# An antibody Fv against a helical site on a Pantoea type III secretion protein

A glutamine, long and able both to give and to accept hydrogen bonds, stands in the middle of a helical site on the target, a type III secretion protein from Pantoea. Around it lie alanines, leucines and small polar side chains, with an aspartate and a lysine supplying the charge. Every structure and outcome here is computed, and none has been checked by experiment.

Target sequence: MREINQTEISAVSGAGLTEFIGNVNDALTQVSALFDNTVKSLAESTVIQDEIALSYKAFGLSVAKTLLSAFSGFLAKLAA

Starting Fv: VH: EVTLKESGPALVKPTQTLTLTCTFSGFSLSDDYVIAGWIRQPPGKALEWLANINAKDEKRYNPSLKNRLTISKDTSKNQVVLTMTNMDPVDTATYYCARIDAGAIDVWGQGTMVTVSS VL: DIQMTQSPSSLSASVGDRVTITCLASEDVLFFLAWYQQKPGKAPKLLIYAIDYLESGVPSRFSGSGSGTDYTLTISSLQPEDFATYYCQQSISSPFTFGGGTKVEIK

Binder residues carry the prefix H: for the heavy chain or L: for the light chain, and target residues have no prefix. Numbering runs sequentially along each chain and follows no antibody scheme. Each trial is built on the running best and compared with it.

## Heavy-chain loops and the CDR-L2 region

Trial 1 pairs H:R60->T + H:G103->S, in CDR-H2 and CDR-H3. The starting design has no reliable placement on the target, so neither original residue can be assigned contacts. The variant probably ranks lower, and the start remains the running best. Its placement is also uncertain. One mutation removes a positive charge and the other adds a side chain to a flexible loop position, but their effects cannot be separated.

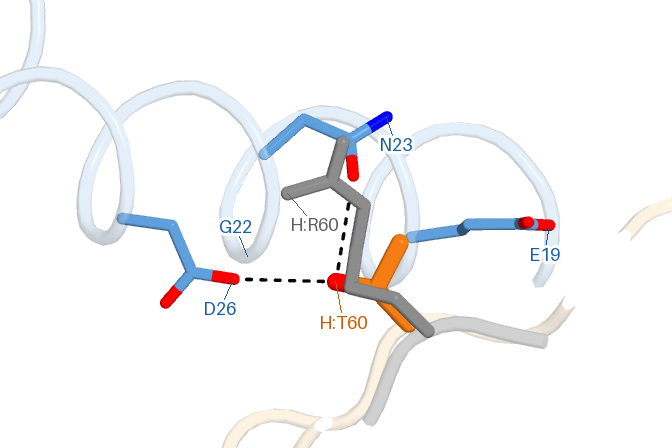
H:R60->T near target E19, G22, N23 and D26, with the old side chain in gray, the new one in orange and target residues in blue. Only one of the repeated predictions is pictured each time, with dashes for its possible hydrogen bonds; a bond that most other predictions lack is treated as absent in the text.

Trial 2 makes L:Y53->I in CDR-L2, replacing a tyrosine whose partners are undefined. Predicted binding is weaker, and the tyrosine stays. Isoleucine is hydrophobic but offers neither a flat ring nor a hydroxyl. Either loss could matter, though the modelled complex is too uncertain to tell.

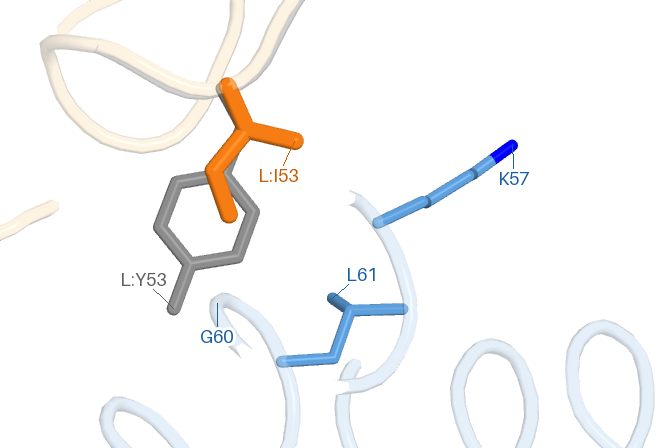
L:Y53->I with target K57, G60 and L61, the old binder superposed on the new pose.

Trial 3 gives the same tyrosine a long, positively charged replacement, L:Y53->R. This also ranks lower than the start and yields no trustworthy contacts. Since a hydrophobic and a charged substitute both fall behind, the position may favor something particular to tyrosine, such as its combination of ring and hydroxyl.

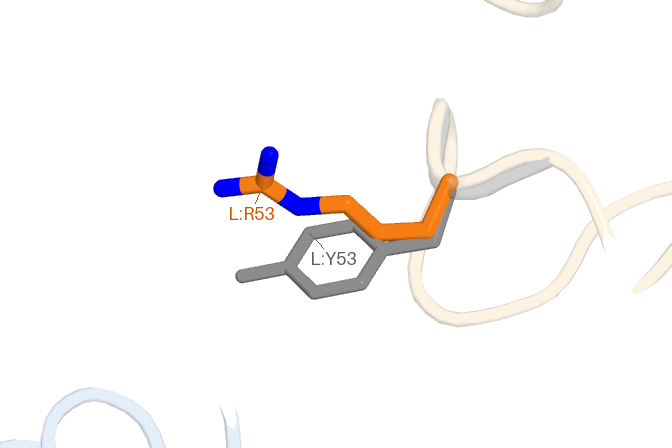
L:Y53->R with the old binder superposed on the new pose and no target residue near enough to draw.

Trial 4 combines H:R60->G + H:G103->R, in effect moving an arginine from CDR-H2 to CDR-H3, with the original contacts still unknown. The pair is expected to hurt and is dropped. No dependable pose explains the result, although the unchanged net charge suggests that the location of charge, bulk or flexibility matters.

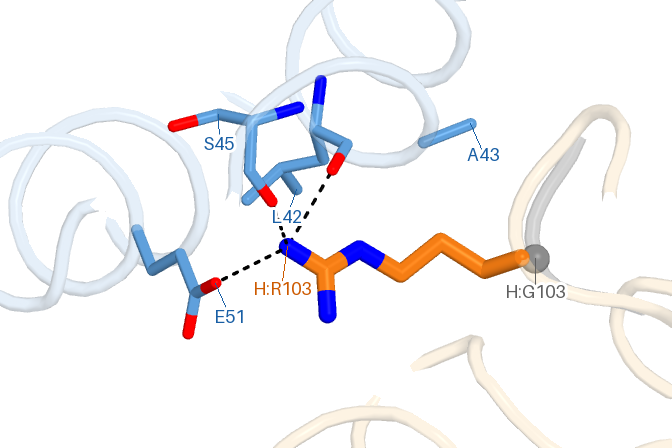
H:G103->R with target L42, A43, S45 and E51, the old binder superposed on the new pose.

Trial 5 makes L:Y49->P at the framework position just before CDR-L2, another tyrosine without assignable partners. The design ranks lower, and its position on the target remains unresolved. Proline removes the aromatic ring and restricts the backbone, so it may disturb the entry to the loop as well as the surface presented there.

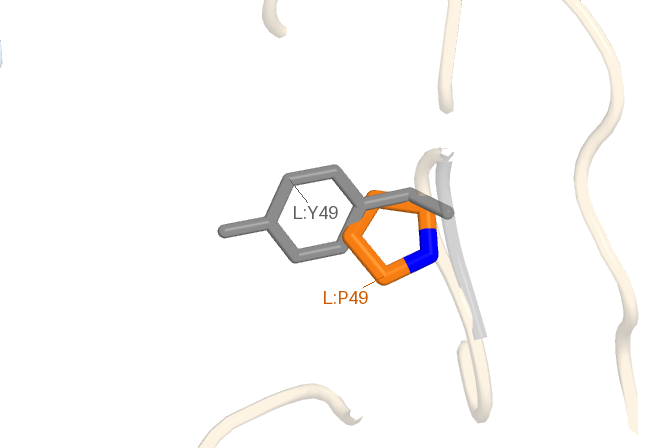
L:Y49->P with the old binder overlaid on the new pose and no target residue within drawing range.

## CDR-H1 and its neighbors

Trial 6 replaces aromatic residues in CDR-H1 and CDR-L1 with H:Y33->V + L:F32->Q. Neither has established contacts in the starting design. Predicted binding weakens, so the start is kept. The variant has no settled pose either, and the cost could come from the loss of either ring or both.

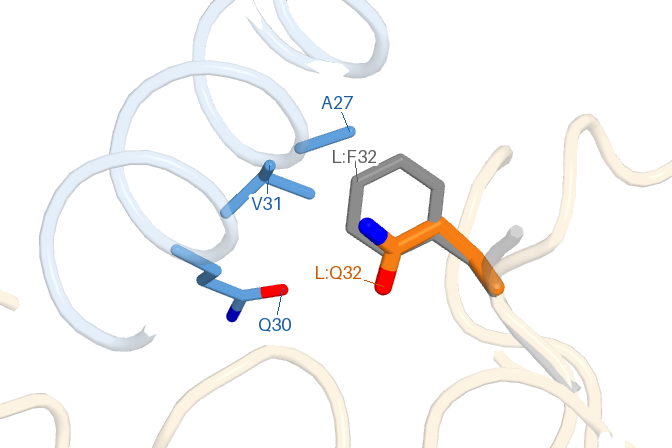
L:F32->Q with target A27, Q30 and V31, the old binder overlaid on the new pose.

Trial 7 makes H:I35->F in CDR-H1, exchanging a branched side chain with undefined partners for an aromatic one. The variant ranks higher and becomes the running best. The Fv now takes a well-defined position, with H:F35 lying against D26, T29 and Q30. These residues span about a turn of helix, and the broad ring plausibly covers the carbon portions of their side chains better than isoleucine can. Even a polar patch can offer a surface for packing.

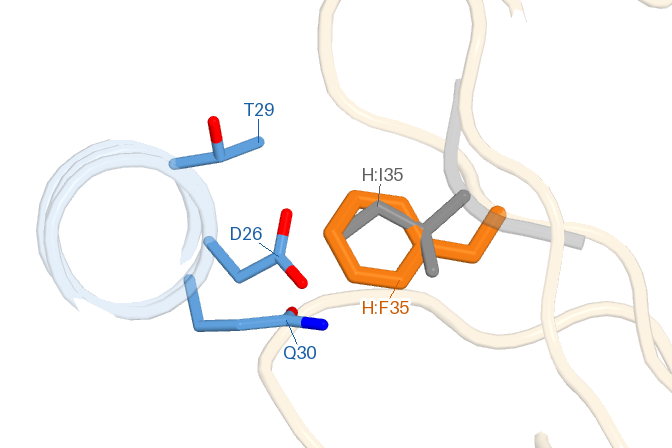
H:I35->F with target D26, T29 and Q30.

Trial 8 applies H:Y33->F + H:R60->T to the design carrying H:F35. There, H:Y33 rests against S32, A33 and D36 and hydrogen-bonds to D36. H:R60 touches and hydrogen-bonds to N23 and forms a salt bridge with D26. Predicted binding is far weaker, and both mutations are discarded. The complex is no longer reliably placed. Phenylalanine lacks the tyrosine hydroxyl, and threonine lacks the reach and charge of arginine, so lost polar anchoring is a likely cause. The trial does not show which loss matters more.

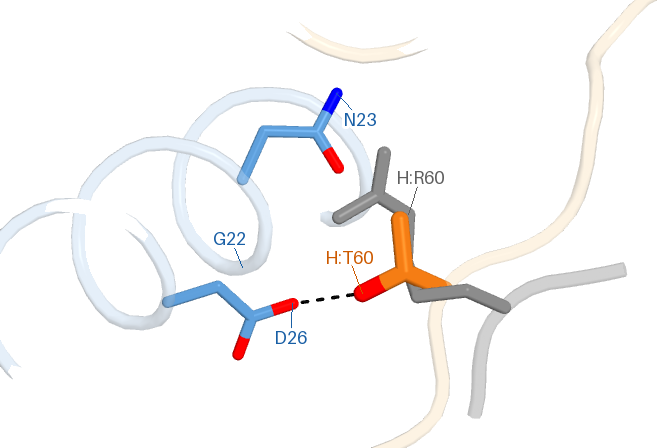
H:R60->T with target G22, N23 and D26.

## CDR-H3 and the helix around Q30

Trial 9 makes H:G103->H at a glycine whose backbone hydrogen-bonds to Q30. The variant ranks far lower than the running best, and its pose is too uncertain to give new contacts. A backbone this close to the target probably leaves little room for a ring. The loop may also need a conformation that glycine adopts more easily than other residues.

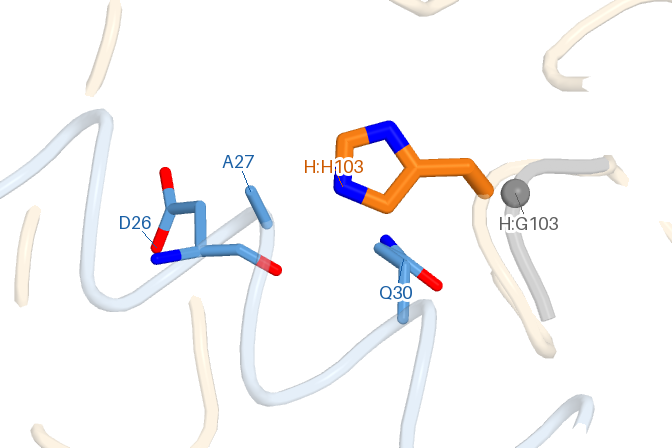
H:G103->H with target D26, A27 and Q30, the variant superposed on the earlier design's pose.

Trial 10 joins H:A102->S + L:D52->G. The CDR-H3 alanine sits against A33 and L34 and hydrogen-bonds to Q30 through its backbone, while the CDR-L2 aspartate forms a salt bridge with K57. Together the mutations are expected to hurt badly, and neither is kept. No clear binding arrangement survives. Glycine cannot pair with the lysine's charge, and serine may fit the nonpolar patch poorly, but neither can be blamed alone.

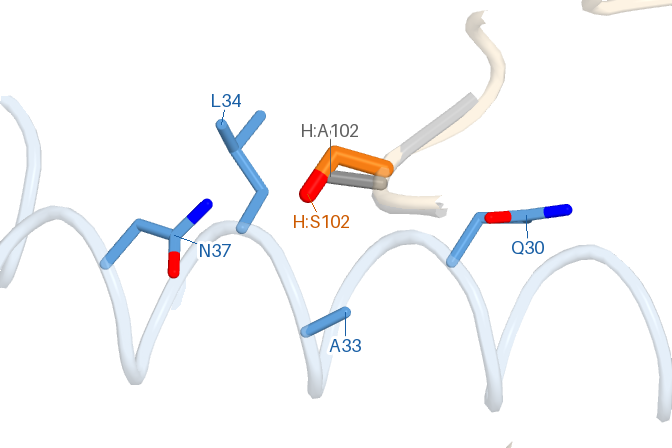
H:A102->S with target Q30, A33, L34 and N37, the variant superposed on the earlier design's pose.

Trial 11 changes only that alanine, H:A102->Q, starting from the same contacts with Q30, A33 and L34. Predicted binding is stronger, and H:Q102 joins H:F35 in the running best. The glutamine preserves the backbone hydrogen bond and the packing, and it also reaches N37, which it touches and hydrogen-bonds to. Its methylene groups likely stand in for alanine's nonpolar surface while carrying the amide to a polar partner farther along the helix.

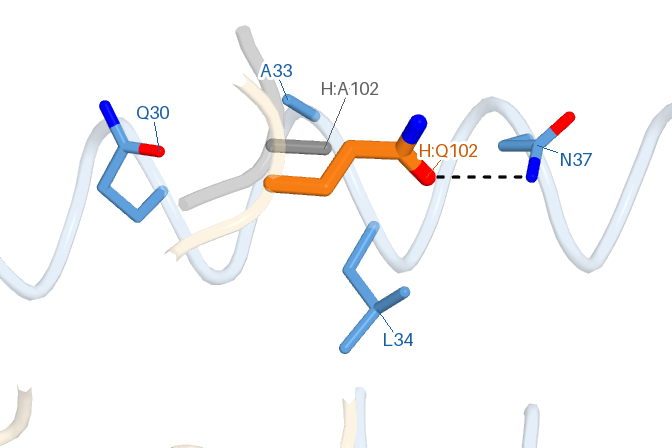
H:A102->Q with target Q30, A33, L34 and N37.

## The light-chain face and its border with CDR-H3

Trial 12 makes L:F32->R in CDR-L1, where the phenylalanine lies against Q30 and V31. The design ranks far lower and is set aside. Arginine touches Q30 and hydrogen-bonds to it, but the V31 contact disappears, as do the backbone hydrogen bonds from H:Q102 and H:G103 to Q30. The arginine may compete with CDR-H3 for this glutamine or shift it out of reach. A new hydrogen bond has to be weighed against the interactions it displaces.

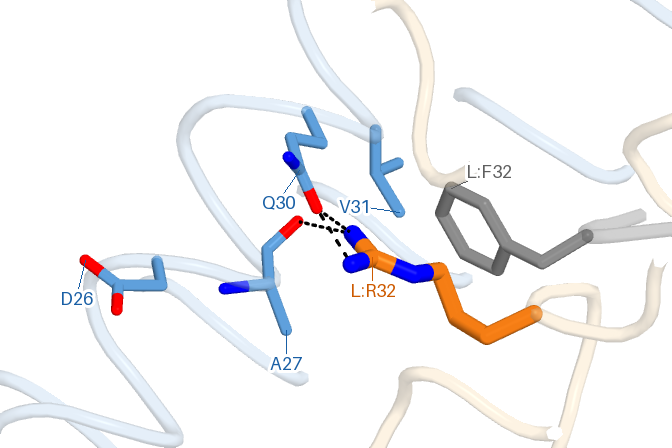
L:F32->R with target D26, A27, Q30 and V31.

Trial 13 makes L:Y49->E. In the running best, this framework tyrosine leans on L34 and hydrogen-bonds to N37. Predicted binding falls sharply, so the tyrosine is retained. The variant cannot be placed with any certainty. A carboxylate is probably a poor neighbor for leucine, and the earlier proline result is also consistent with a preference for the aromatic ring here.

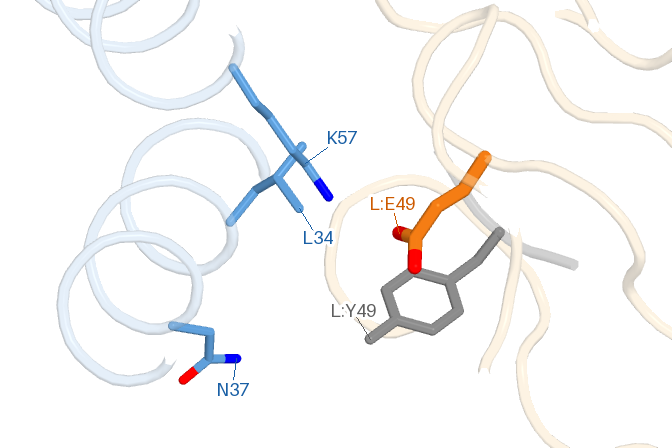
L:Y49->E with target L34, N37 and K57.

Trial 14 pairs L:F32->L + L:I92->K. The phenylalanine contacts Q30 and V31, while the CDR-L3 isoleucine only grazes A27. This variant ranks far higher, and both mutations pass into the running best. L:L32 holds on to Q30 and V31 and adds A27, whereas L:K92 makes only glancing contact with N23 and A27.

Contacts also shift elsewhere. L:L30 now meets L68, L:F31 rests against K57, and the backbone of L:A50 hydrogen-bonds to K57. In exchange, H:Y33 loses its packing against S32 and D36, and L:Y49 loses its hydrogen bond to N37. One reading is that leucine, smaller than phenylalanine but nonpolar unlike glutamine or arginine, lets the light chain settle closer to the helix bearing K57 and L68. Neither mutation is tested alone, however, so the credit belongs to the pair.

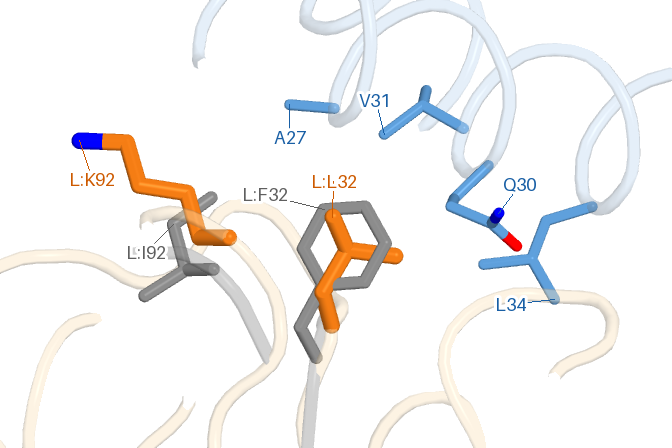
L:F32->L + L:I92->K with target A27, Q30, V31 and L34.

Trial 15 makes H:G103->Y, at the glycine that still holds Q30 through a backbone hydrogen bond. The mutation is expected to hurt greatly and is not carried forward. Tyrosine packs against Q30 and L34, but the backbone bond is gone, and H:F35 loses contact with D26, T29 and Q30. The added bulk appears to pry the heavy chain away from the helix. This agrees with the histidine result and is compatible with the paired trials containing serine or arginine here.

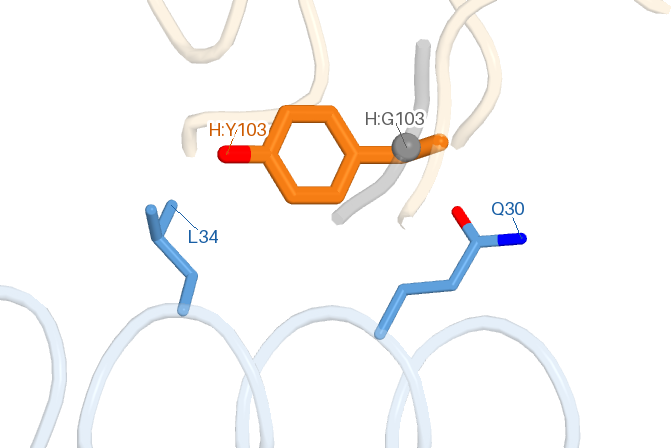
H:G103->Y with target Q30 and L34.

Trial 16 makes L:K92->W, replacing the lysine that brushes N23 and A27. Predicted binding is weaker, and the lysine stays. Tryptophan makes fuller contact with A27 and reaches L68, but L:L30 loses its own contact with L68, and L:S94 loses a hydrogen bond to N23. The large ring seems to gain its packing at the expense of its neighbors.

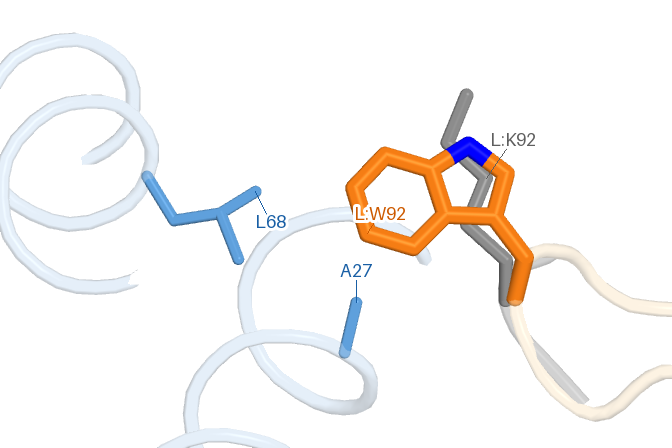
L:K92->W with target A27 and L68.

## The whole interface

The best design overall comes from trial 14 and carries H:I35->F + H:A102->Q + L:F32->L + L:I92->K. It ranks far higher than the start, and its interface is predicted with confidence.

Final Fv: VH: EVTLKESGPALVKPTQTLTLTCTFSGFSLSDDYVFAGWIRQPPGKALEWLANINAKDEKRYNPSLKNRLTISKDTSKNQVVLTMTNMDPVDTATYYCARIDQGAIDVWGQGTMVTVSS VL: DIQMTQSPSSLSASVGDRVTITCLASEDVLFLLAWYQQKPGKAPKLLIYAIDYLESGVPSRFSGSGSGTDYTLTISSLQPEDFATYYCQQSKSSPFTFGGGTKVEIK

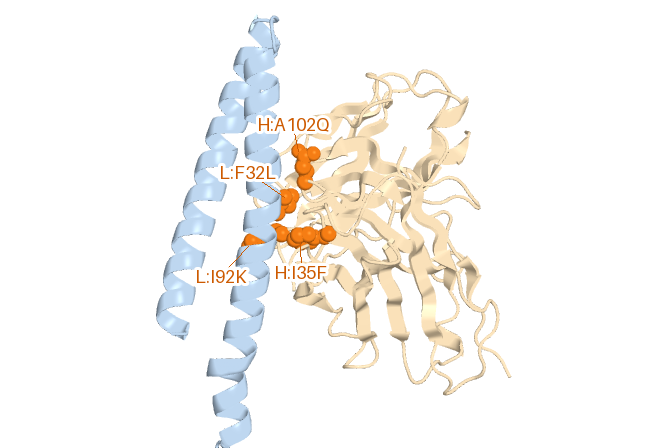
The whole final complex, with the target in pale blue, the binder in pale orange and side chains that differ from the start as orange spheres.

The predictions favor a binder organized around Q30. An aromatic ring at H:35 covers D26, T29 and Q30, while the backbone at H:102 and H:103 hydrogen-bonds to Q30. Glycine is preferred at H:103, and H:102 benefits from a glutamine that can pack across A33 and L34 and reach N37. Nearby, H:R60 pairs with D26 and hydrogen-bonds to the backbone of G22, and H:N54 also hydrogen-bonds to D26. H:E58 brings a like charge close to that aspartate, a possible liability that no trial tests.

On the light chain, the predictions favor a nonpolar side chain at L:32 against A27 and V31, with leucine ranking best in combination with lysine at L:92. Tyrosines are preferred at L:49 and L:53, where both touch L34 and L:Y53 hydrogen-bonds to T38. Hydrophobic L:F31 and L:L30 cover the helical stretch from K57 to L68, and acidic L:D52 complements K57.

The changes to avoid, on these predictions, are bulk at H:103, arginine at L:32, tryptophan at L:92, and loss of the tyrosines at L:49 and L:53. Removing the charged partners of D26 and K57 also looks unfavorable, though that evidence comes only from paired mutations. The favored side chains extend the contact surface while leaving the CDR-H3 backbone bonded to Q30 and the H:F35 ring against the helix.